The target is a YwqK family antitoxin from a toxin-antitoxin system of a Hydrogenedentes bacterium, possibly a single domain of it: MAAKKSKPAPFVKYHRDGTVWAKGQTVDGAPVGYWEWFRKDGVIMRSGYFDENGAQTGEWTTYNRNGDVYKVTSVKSKPPRPKRK

The starting binder is an antibody Fv: VH: QVQLVQSGAEVKKPGSSVKVSCKASGGKSGAIAVSWVRQAPGQGLEWMGWIDLLEDSINYAQKFQGRVIITADESSNTAYMELNSLKSEDTAVYYCAKLERLPIDAFSDQSPYVMDIWGQGTMVTVSS VL: DIVLTQTPLSLPVSLGDQASISCRSSQSVLSSNGDSLLHWYLQKPGQSPKLLIYKASDRASGVPDRFSGSGSGTDFTLKISRVEAEDLGVYFCSQSTHDYPITFGAGTKLELK

A model of the two together, with the target as the first chain:
Amino acid sequence: MAAKKSKPAPFVKYHRDGTVWAKGQTVDGAPVGYWEWFRKDGVIMRSGYFDENGAQTGEWTTYNRNGDVYKVTSVKSKPPRPKRK
Amino acid sequence: QVQLVQSGAEVKKPGSSVKVSCKASGGKSGAIAVSWVRQAPGQGLEWMGWIDLLEDSINYAQKFQGRVIITADESSNTAYMELNSLKSEDTAVYYCAKLERLPIDAFSDQSPYVMDIWGQGTMVTVSS
Amino acid sequence: DIVLTQTPLSLPVSLGDQASISCRSSQSVLSSNGDSLLHWYLQKPGQSPKLLIYKASDRASGVPDRFSGSGSGTDFTLKISRVEAEDLGVYFCSQSTHDYPITFGAGTKLELK
């Protein structure tokens, strides 16, 4: 029986000092959609997208210490990895 | 293309300190991210620590904690590694290497790196 | 710390041979996005290390296609399909997971018979 896809659940992870490290959402434990990562001072460090399978896709942005865009990388979704039958 | 040029060879006495510089050319201002790796004569590679000014990350290998200080100067695009309380077993070539960020793991609390460009190395000899 | 065990430590070859070098990690270096954070460096005699392969199988810029990497999780292999003289030196595997420290294998010396 194919499992139903769960609705996205909000996800937050913290640095060891309790400030936000990452915000996004998961489906069945996999990251999906738009995610943001933060430095301990609260300034955005990175943002990007995951596809339905939890693979990185779309535009991934790195921000400098002032929160300005430093670099943007376009990431193609990886093909599903071959599985041995 | 980024190039890393390190300061010259040094001969030091036990108990003293050494500070090795690593100047990057061709990189963006404020983007210094380097790792320090040493290699004793005839031996393998040993990671000492890194600095990533973009992520405000400085980490040291436990073996060197308390003896190594890694810093960087954005204005001169130069990183430094200072090793204190030198012993004869600290005789090695000291490399700086540019950190290149790999795709972030959504659940980790640290960016993964690879060392894609290496400096020419700095021989530090510690002898009495 | 993640321990990387390379075998063999010395690999004598003739030019034109295929060479195969193994690296085994004491724990998985697999990230949640499916990347294996295991890298290969070559240090030629008298030179700095040079990146060959990253993320188990991706060749660095300018690295010939006779070099290939494979493996996932804990067991990794570097293959050289036809050894050339410029390939001689010491090969190190390295891991750079989200957990520091960065660690290296002890090295495999590729040398002429």

The site is a run of target strands rich in aromatic residues, including F11, W21, W35, W37, W60 and Y70, bordered by basic ones such as K13, R39, R46 and R65. Antibody residues are labelled heavy or light and numbered sequentially along each chain. All structures and effects on binding are computed, and none has been tested by experiment.

Round 1 tries heavy D109->I in CDR-H3, which is predicted to be neutral. The aspartate forms a salt bridge with target R16, whereas isoleucine packs against target W21. Heavy I104 and heavy S108 lose their own contacts with W21, so gains and losses may cancel.

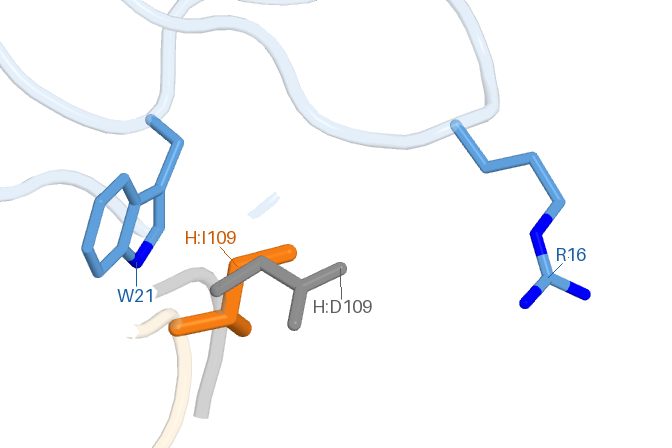
Heavy D109->I beside target R16 and W21, with the old side chain gray, the new one orange and target residues blue. Each close-up shows one of several predicted models, with close polar atoms joined by dashes; a bond that most other predictions lack is treated as absent in the text.

Round 2 combines heavy K28->V + L54->K, and computed binding goes down. Heavy K28, in CDR-H1, has no stable contact to lose here. Heavy L54, in CDR-H2, rests against target T62, N64 and Y70 and makes a backbone hydrogen bond to target R39. Lysine may be unwelcome near that arginine, but the variant cannot be placed reliably, so this is a guess.

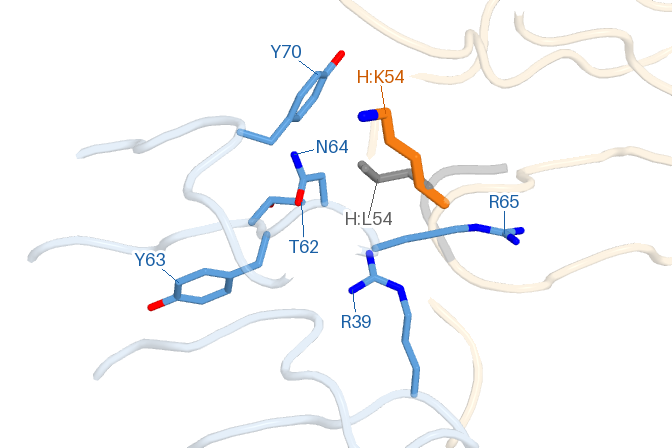
Heavy L54->K with target R39, T62, N64 and Y70.

In round 3, heavy D109->Y ranks far higher and becomes the best design so far. Tyrosine gives up the bridge to target R16, packs against target K13 and W21, and hydrogen-bonds to the backbone of target Y14. Nearby, heavy A106 gains a backbone hydrogen bond to target W37, and heavy F107 reaches target W35. Heavy D56 also pairs with target R39.

The same neighboring contacts with target W21 disappear as with isoleucine, so hydrophobicity alone seems insufficient. A broad ring with a polar tip probably suits the tryptophan and the lysine's long stem better.

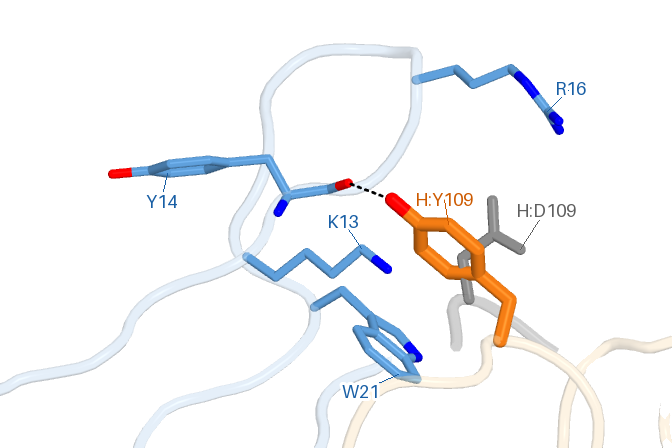
Heavy D109->Y with target K13, Y14, R16 and W21.

Heavy K28->R, in round 4, leaves computed binding about level and is not kept. In the tyrosine-bearing design, heavy K28 lies against target Y70 and hydrogen-bonds to its backbone. Arginine, also long and basic, does the same.

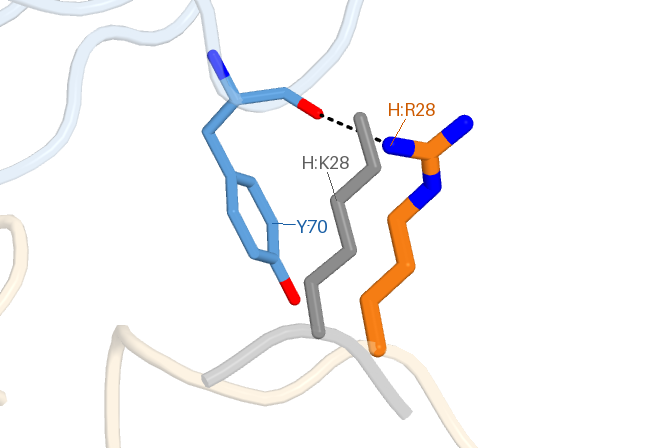
Heavy K28->R beside target Y70.

Round 5 brings heavy L54->D + S108->M, computed to be strongly unfavorable. Heavy S108 only brushes target W21, while heavy L54 covers the patch around target Y70. A short, charged aspartate would replace that nonpolar surface poorly, though the model gives no dependable arrangement to check this against.

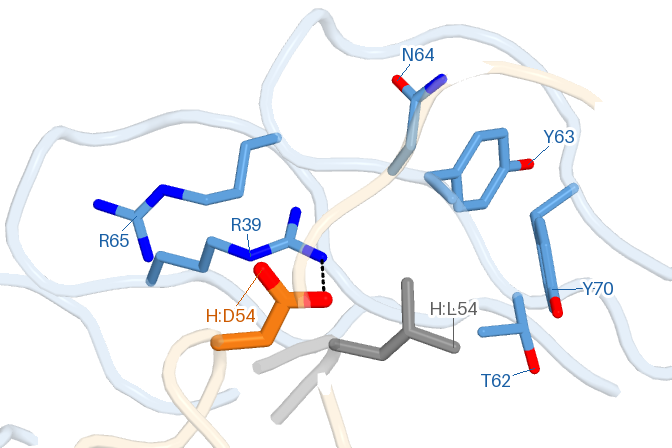
Heavy L54->D with target R39, T62, N64 and Y70.

Round 6 changes CDR-L1 with light S32->R + N33->A, and the design ranks about the same. Both original residues make backbone hydrogen bonds with R81 in the target's tail, and neither replacement holds a lasting contact. Those bonds appear dispensable, and the best design so far stands.

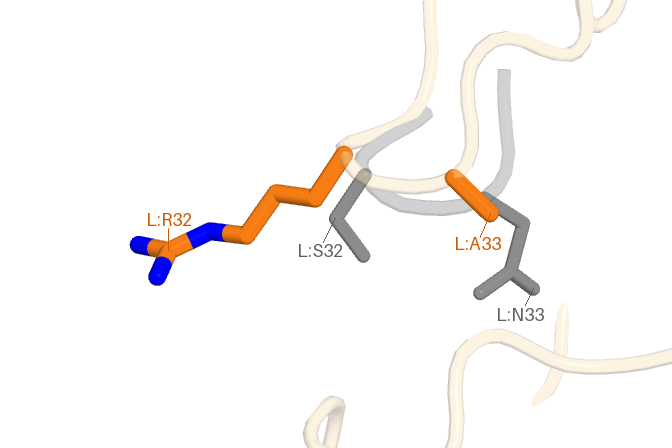
Light S32->R + N33->A, with the old binder laid onto the new pose and no target residue near enough to draw.

With heavy I104->S + A106->V in round 7, computed binding falls sharply. Heavy I104 packs against target W37 and R46, and the small, polar serine loses that hold. Heavy A106 fits against target P31, W35 and F50. Valine touches target W37 and F50 but loses P31, W35 and the backbone bond to W37. Stripping one nonpolar contact and crowding another could both contribute.

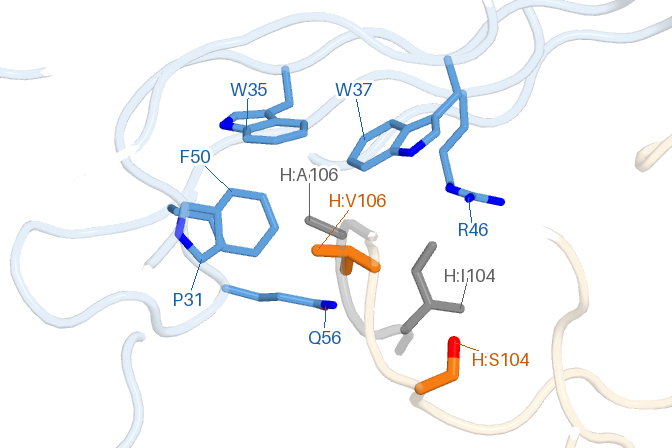
Heavy I104->S + A106->V among target P31, W35, W37, R46 and F50.

Round 8 pairs heavy D56->N + light D35->N and is inferior by the score. The aspartates form salt bridges with target R39 and K78, respectively, and the neutral amides retain little or no contact. Light K55 also ends up near the like-charged target K78. Removing acids beside a basic surface is a plausible cause, though the two mutations cannot be separated.

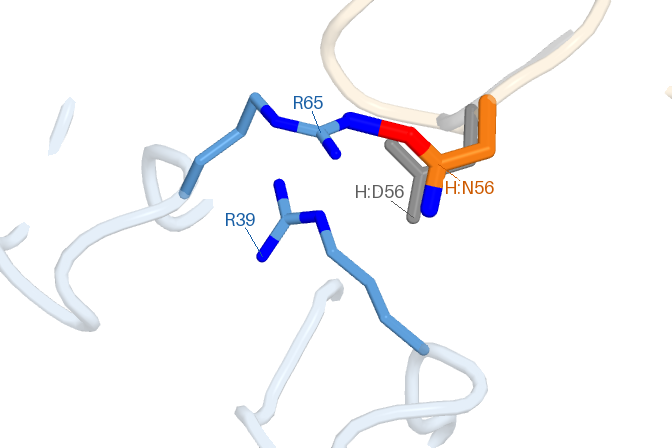
Heavy D56->N with target R39 and R65.

In round 9, heavy L53->T + S108->R is predicted to be beneficial, and both mutations carry forward. Heavy L53 grazes target R39 and R65, and threonine grazes only R65. At heavy 108, arginine has as little contact with target W21 as serine did. The contacts do not explain the gain.

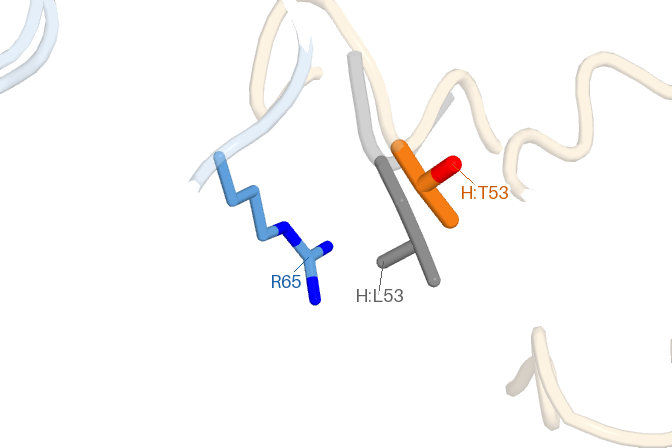
Heavy L53->T beside target R65.

Round 10 tries heavy L54->F + F107->H, which ranks far lower. Phenylalanine at heavy 54 keeps most of leucine's contacts, losing target N64. Heavy F107 nestles among target F11, T26, P31 and W35, with a backbone hydrogen bond to target K13, and histidine maintains none of this. The binder shifts, and heavy A106 loses much of its grip. The smaller, more polar ring at heavy 107 is the likelier cause, although it is not tested alone.

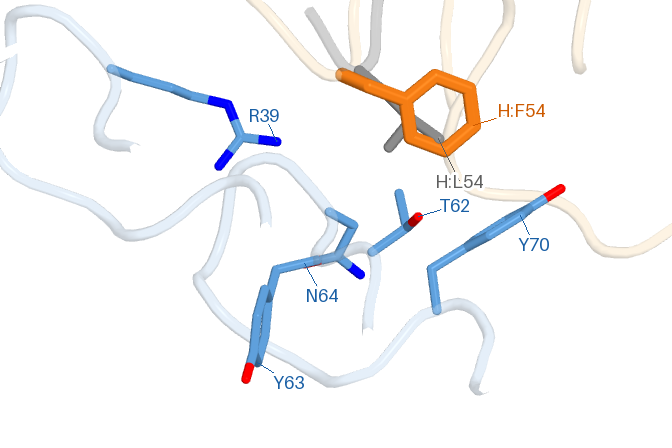
Heavy L54->F with target R39, T62, N64 and Y70.

Heavy K28->S + F107->K, in round 11, is computed to be highly unfavorable. Serine is probably too short to copy lysine's contacts with target Y70, and lysine at heavy 107 would bring a charge into a largely nonpolar pocket. Both ideas rest on the old contacts, since the variant's position is uncertain.

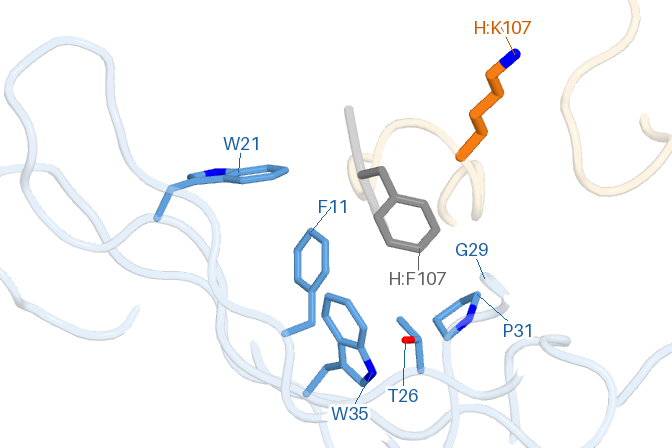
Heavy F107->K laid onto the earlier design's pose, with target F11, T26, P31 and W35.

Round 12 makes heavy R108->S + Y109->R, and computed binding drops steeply. The restored serine touches the target only lightly. Arginine at heavy 109 still packs on target K13 and bonds to the backbone of target Y14, but it loses target W21 and sets its positive charge beside K13. Heavy A106 also loses its bond to target W37. This fits a preference for a ring at heavy 109, though undoing part of round 9 may contribute.

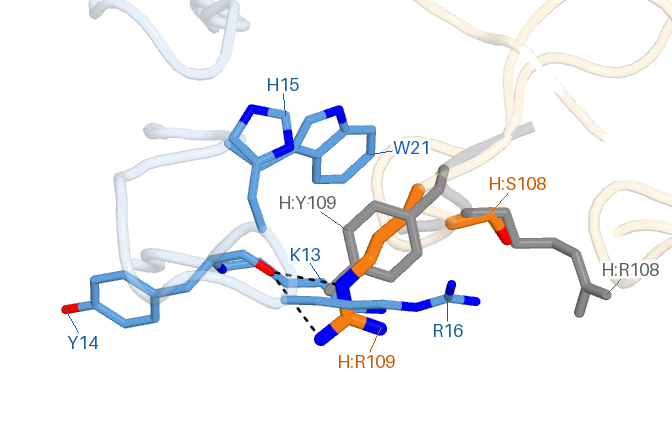
Heavy R108->S + Y109->R with target K13, Y14 and W21.

In round 13, heavy D56->E + P103->L is superior by the score and becomes the best design so far. Glutamate still lies against target R39 but lacks aspartate's salt bridges to target R39 and R65. Leucine, like proline, only skims target Q56. Elsewhere, heavy S29 gains a backbone hydrogen bond to target Y70 and heavy I104 packs against target Q56, while heavy S111 loses a bond to target R46. A small resettling of the loops may help, but the mutated residues' own contacts offer no explanation.

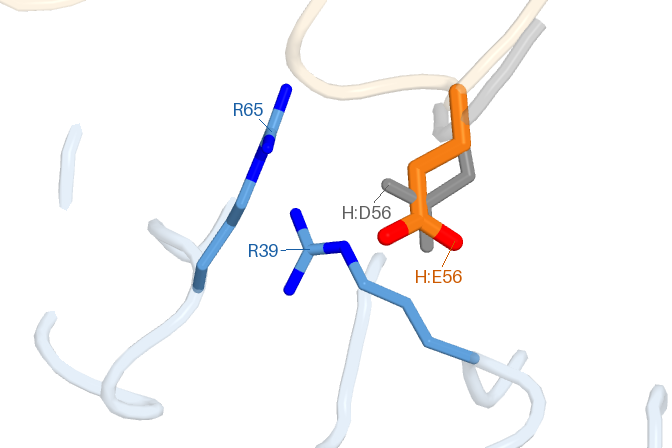
Heavy D56->E with target R39 and R65.

Round 14, heavy R101->Y + F107->G, is predicted to be severely deleterious. Replacing heavy R101 removes a positive charge near target R46, which might help by itself. Glycine, however, leaves no side chain to fill the pocket at target F11 and W35. That loss probably dominates, though no trustworthy complex emerges.

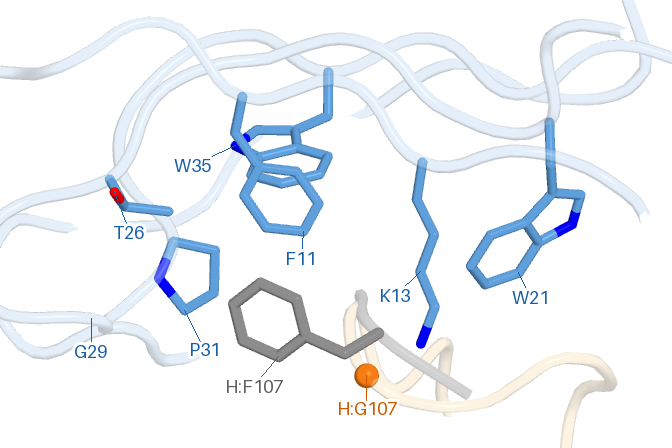
Heavy F107->G with target F11, T26, P31 and W35.

In round 15, heavy A31->L in CDR-H1 ranks lower. Both residues pack against target Y70, but with leucine present, heavy L54 loses Y70 and settles against target M45 and T62. The larger side chain seems to displace its neighbor.

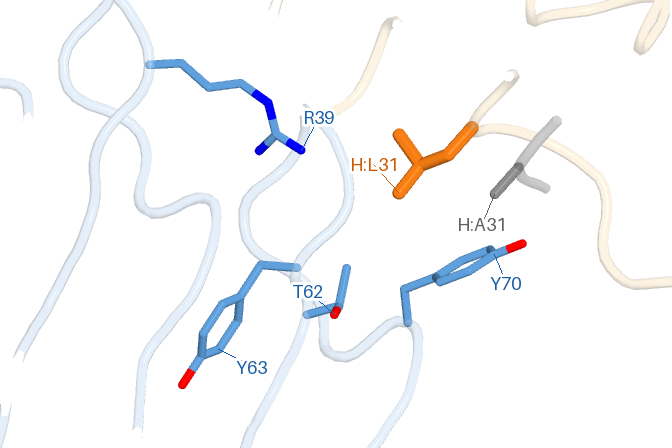
Heavy A31->L with target R39, T62, Y63 and Y70.

The best design overall comes from round 13 and carries heavy L53->T + D56->E + P103->L + S108->R + D109->Y. It ranks far above the start, with a confidently predicted interface: VH: QVQLVQSGAEVKKPGSSVKVSCKASGGKSGAIAVSWVRQAPGQGLEWMGWIDTLEESINYAQKFQGRVIITADESSNTAYMELNSLKSEDTAVYYCAKLERLLIDAFRYQSPYVMDIWGQGTMVTVSS VL: DIVLTQTPLSLPVSLGDQASISCRSSQSVLSSNGDSLLHWYLQKPGQSPKLLIYKASDRASGVPDRFSGSGSGTDFTLKISRVEAEDLGVYFCSQSTHDYPITFGAGTKLELK

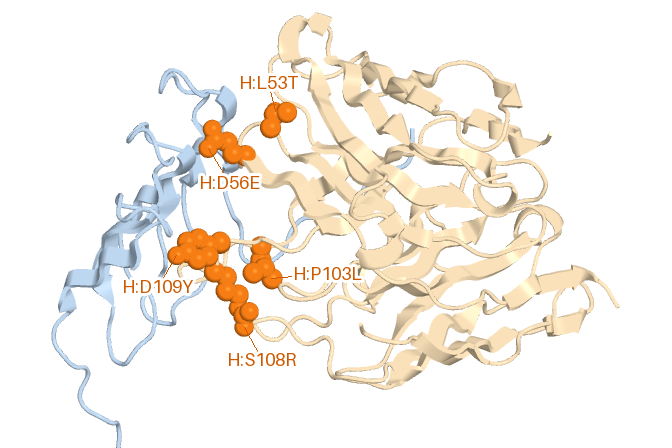
The whole final complex, with the target pale blue, the binder pale orange and side chains that differ from the start as orange spheres.

For this target, the predictions favor a CDR-H3 that fits closely against the aromatic strands. Tyrosine at heavy 109, lying on target K13 and W21, has the clearest support. Paired mutations also point to phenylalanine at heavy 107 by target F11 and W35, a small alanine at heavy 106, and a nonpolar isoleucine at heavy 104 against target W37.

Around target Y70, they favor leucine at heavy 54, alanine at heavy 31, and either lysine or arginine at heavy 28. Heavy E55 and framework heavy E74 complement target R46 and R65, although neither is varied here. An acid at heavy 56 appears suitable even without a salt bridge.

The predictions argue against charge at heavy 54, arginine at heavy 109, extra bulk at heavy 31 or 106, and small or polar replacements at heavy 104 or 107.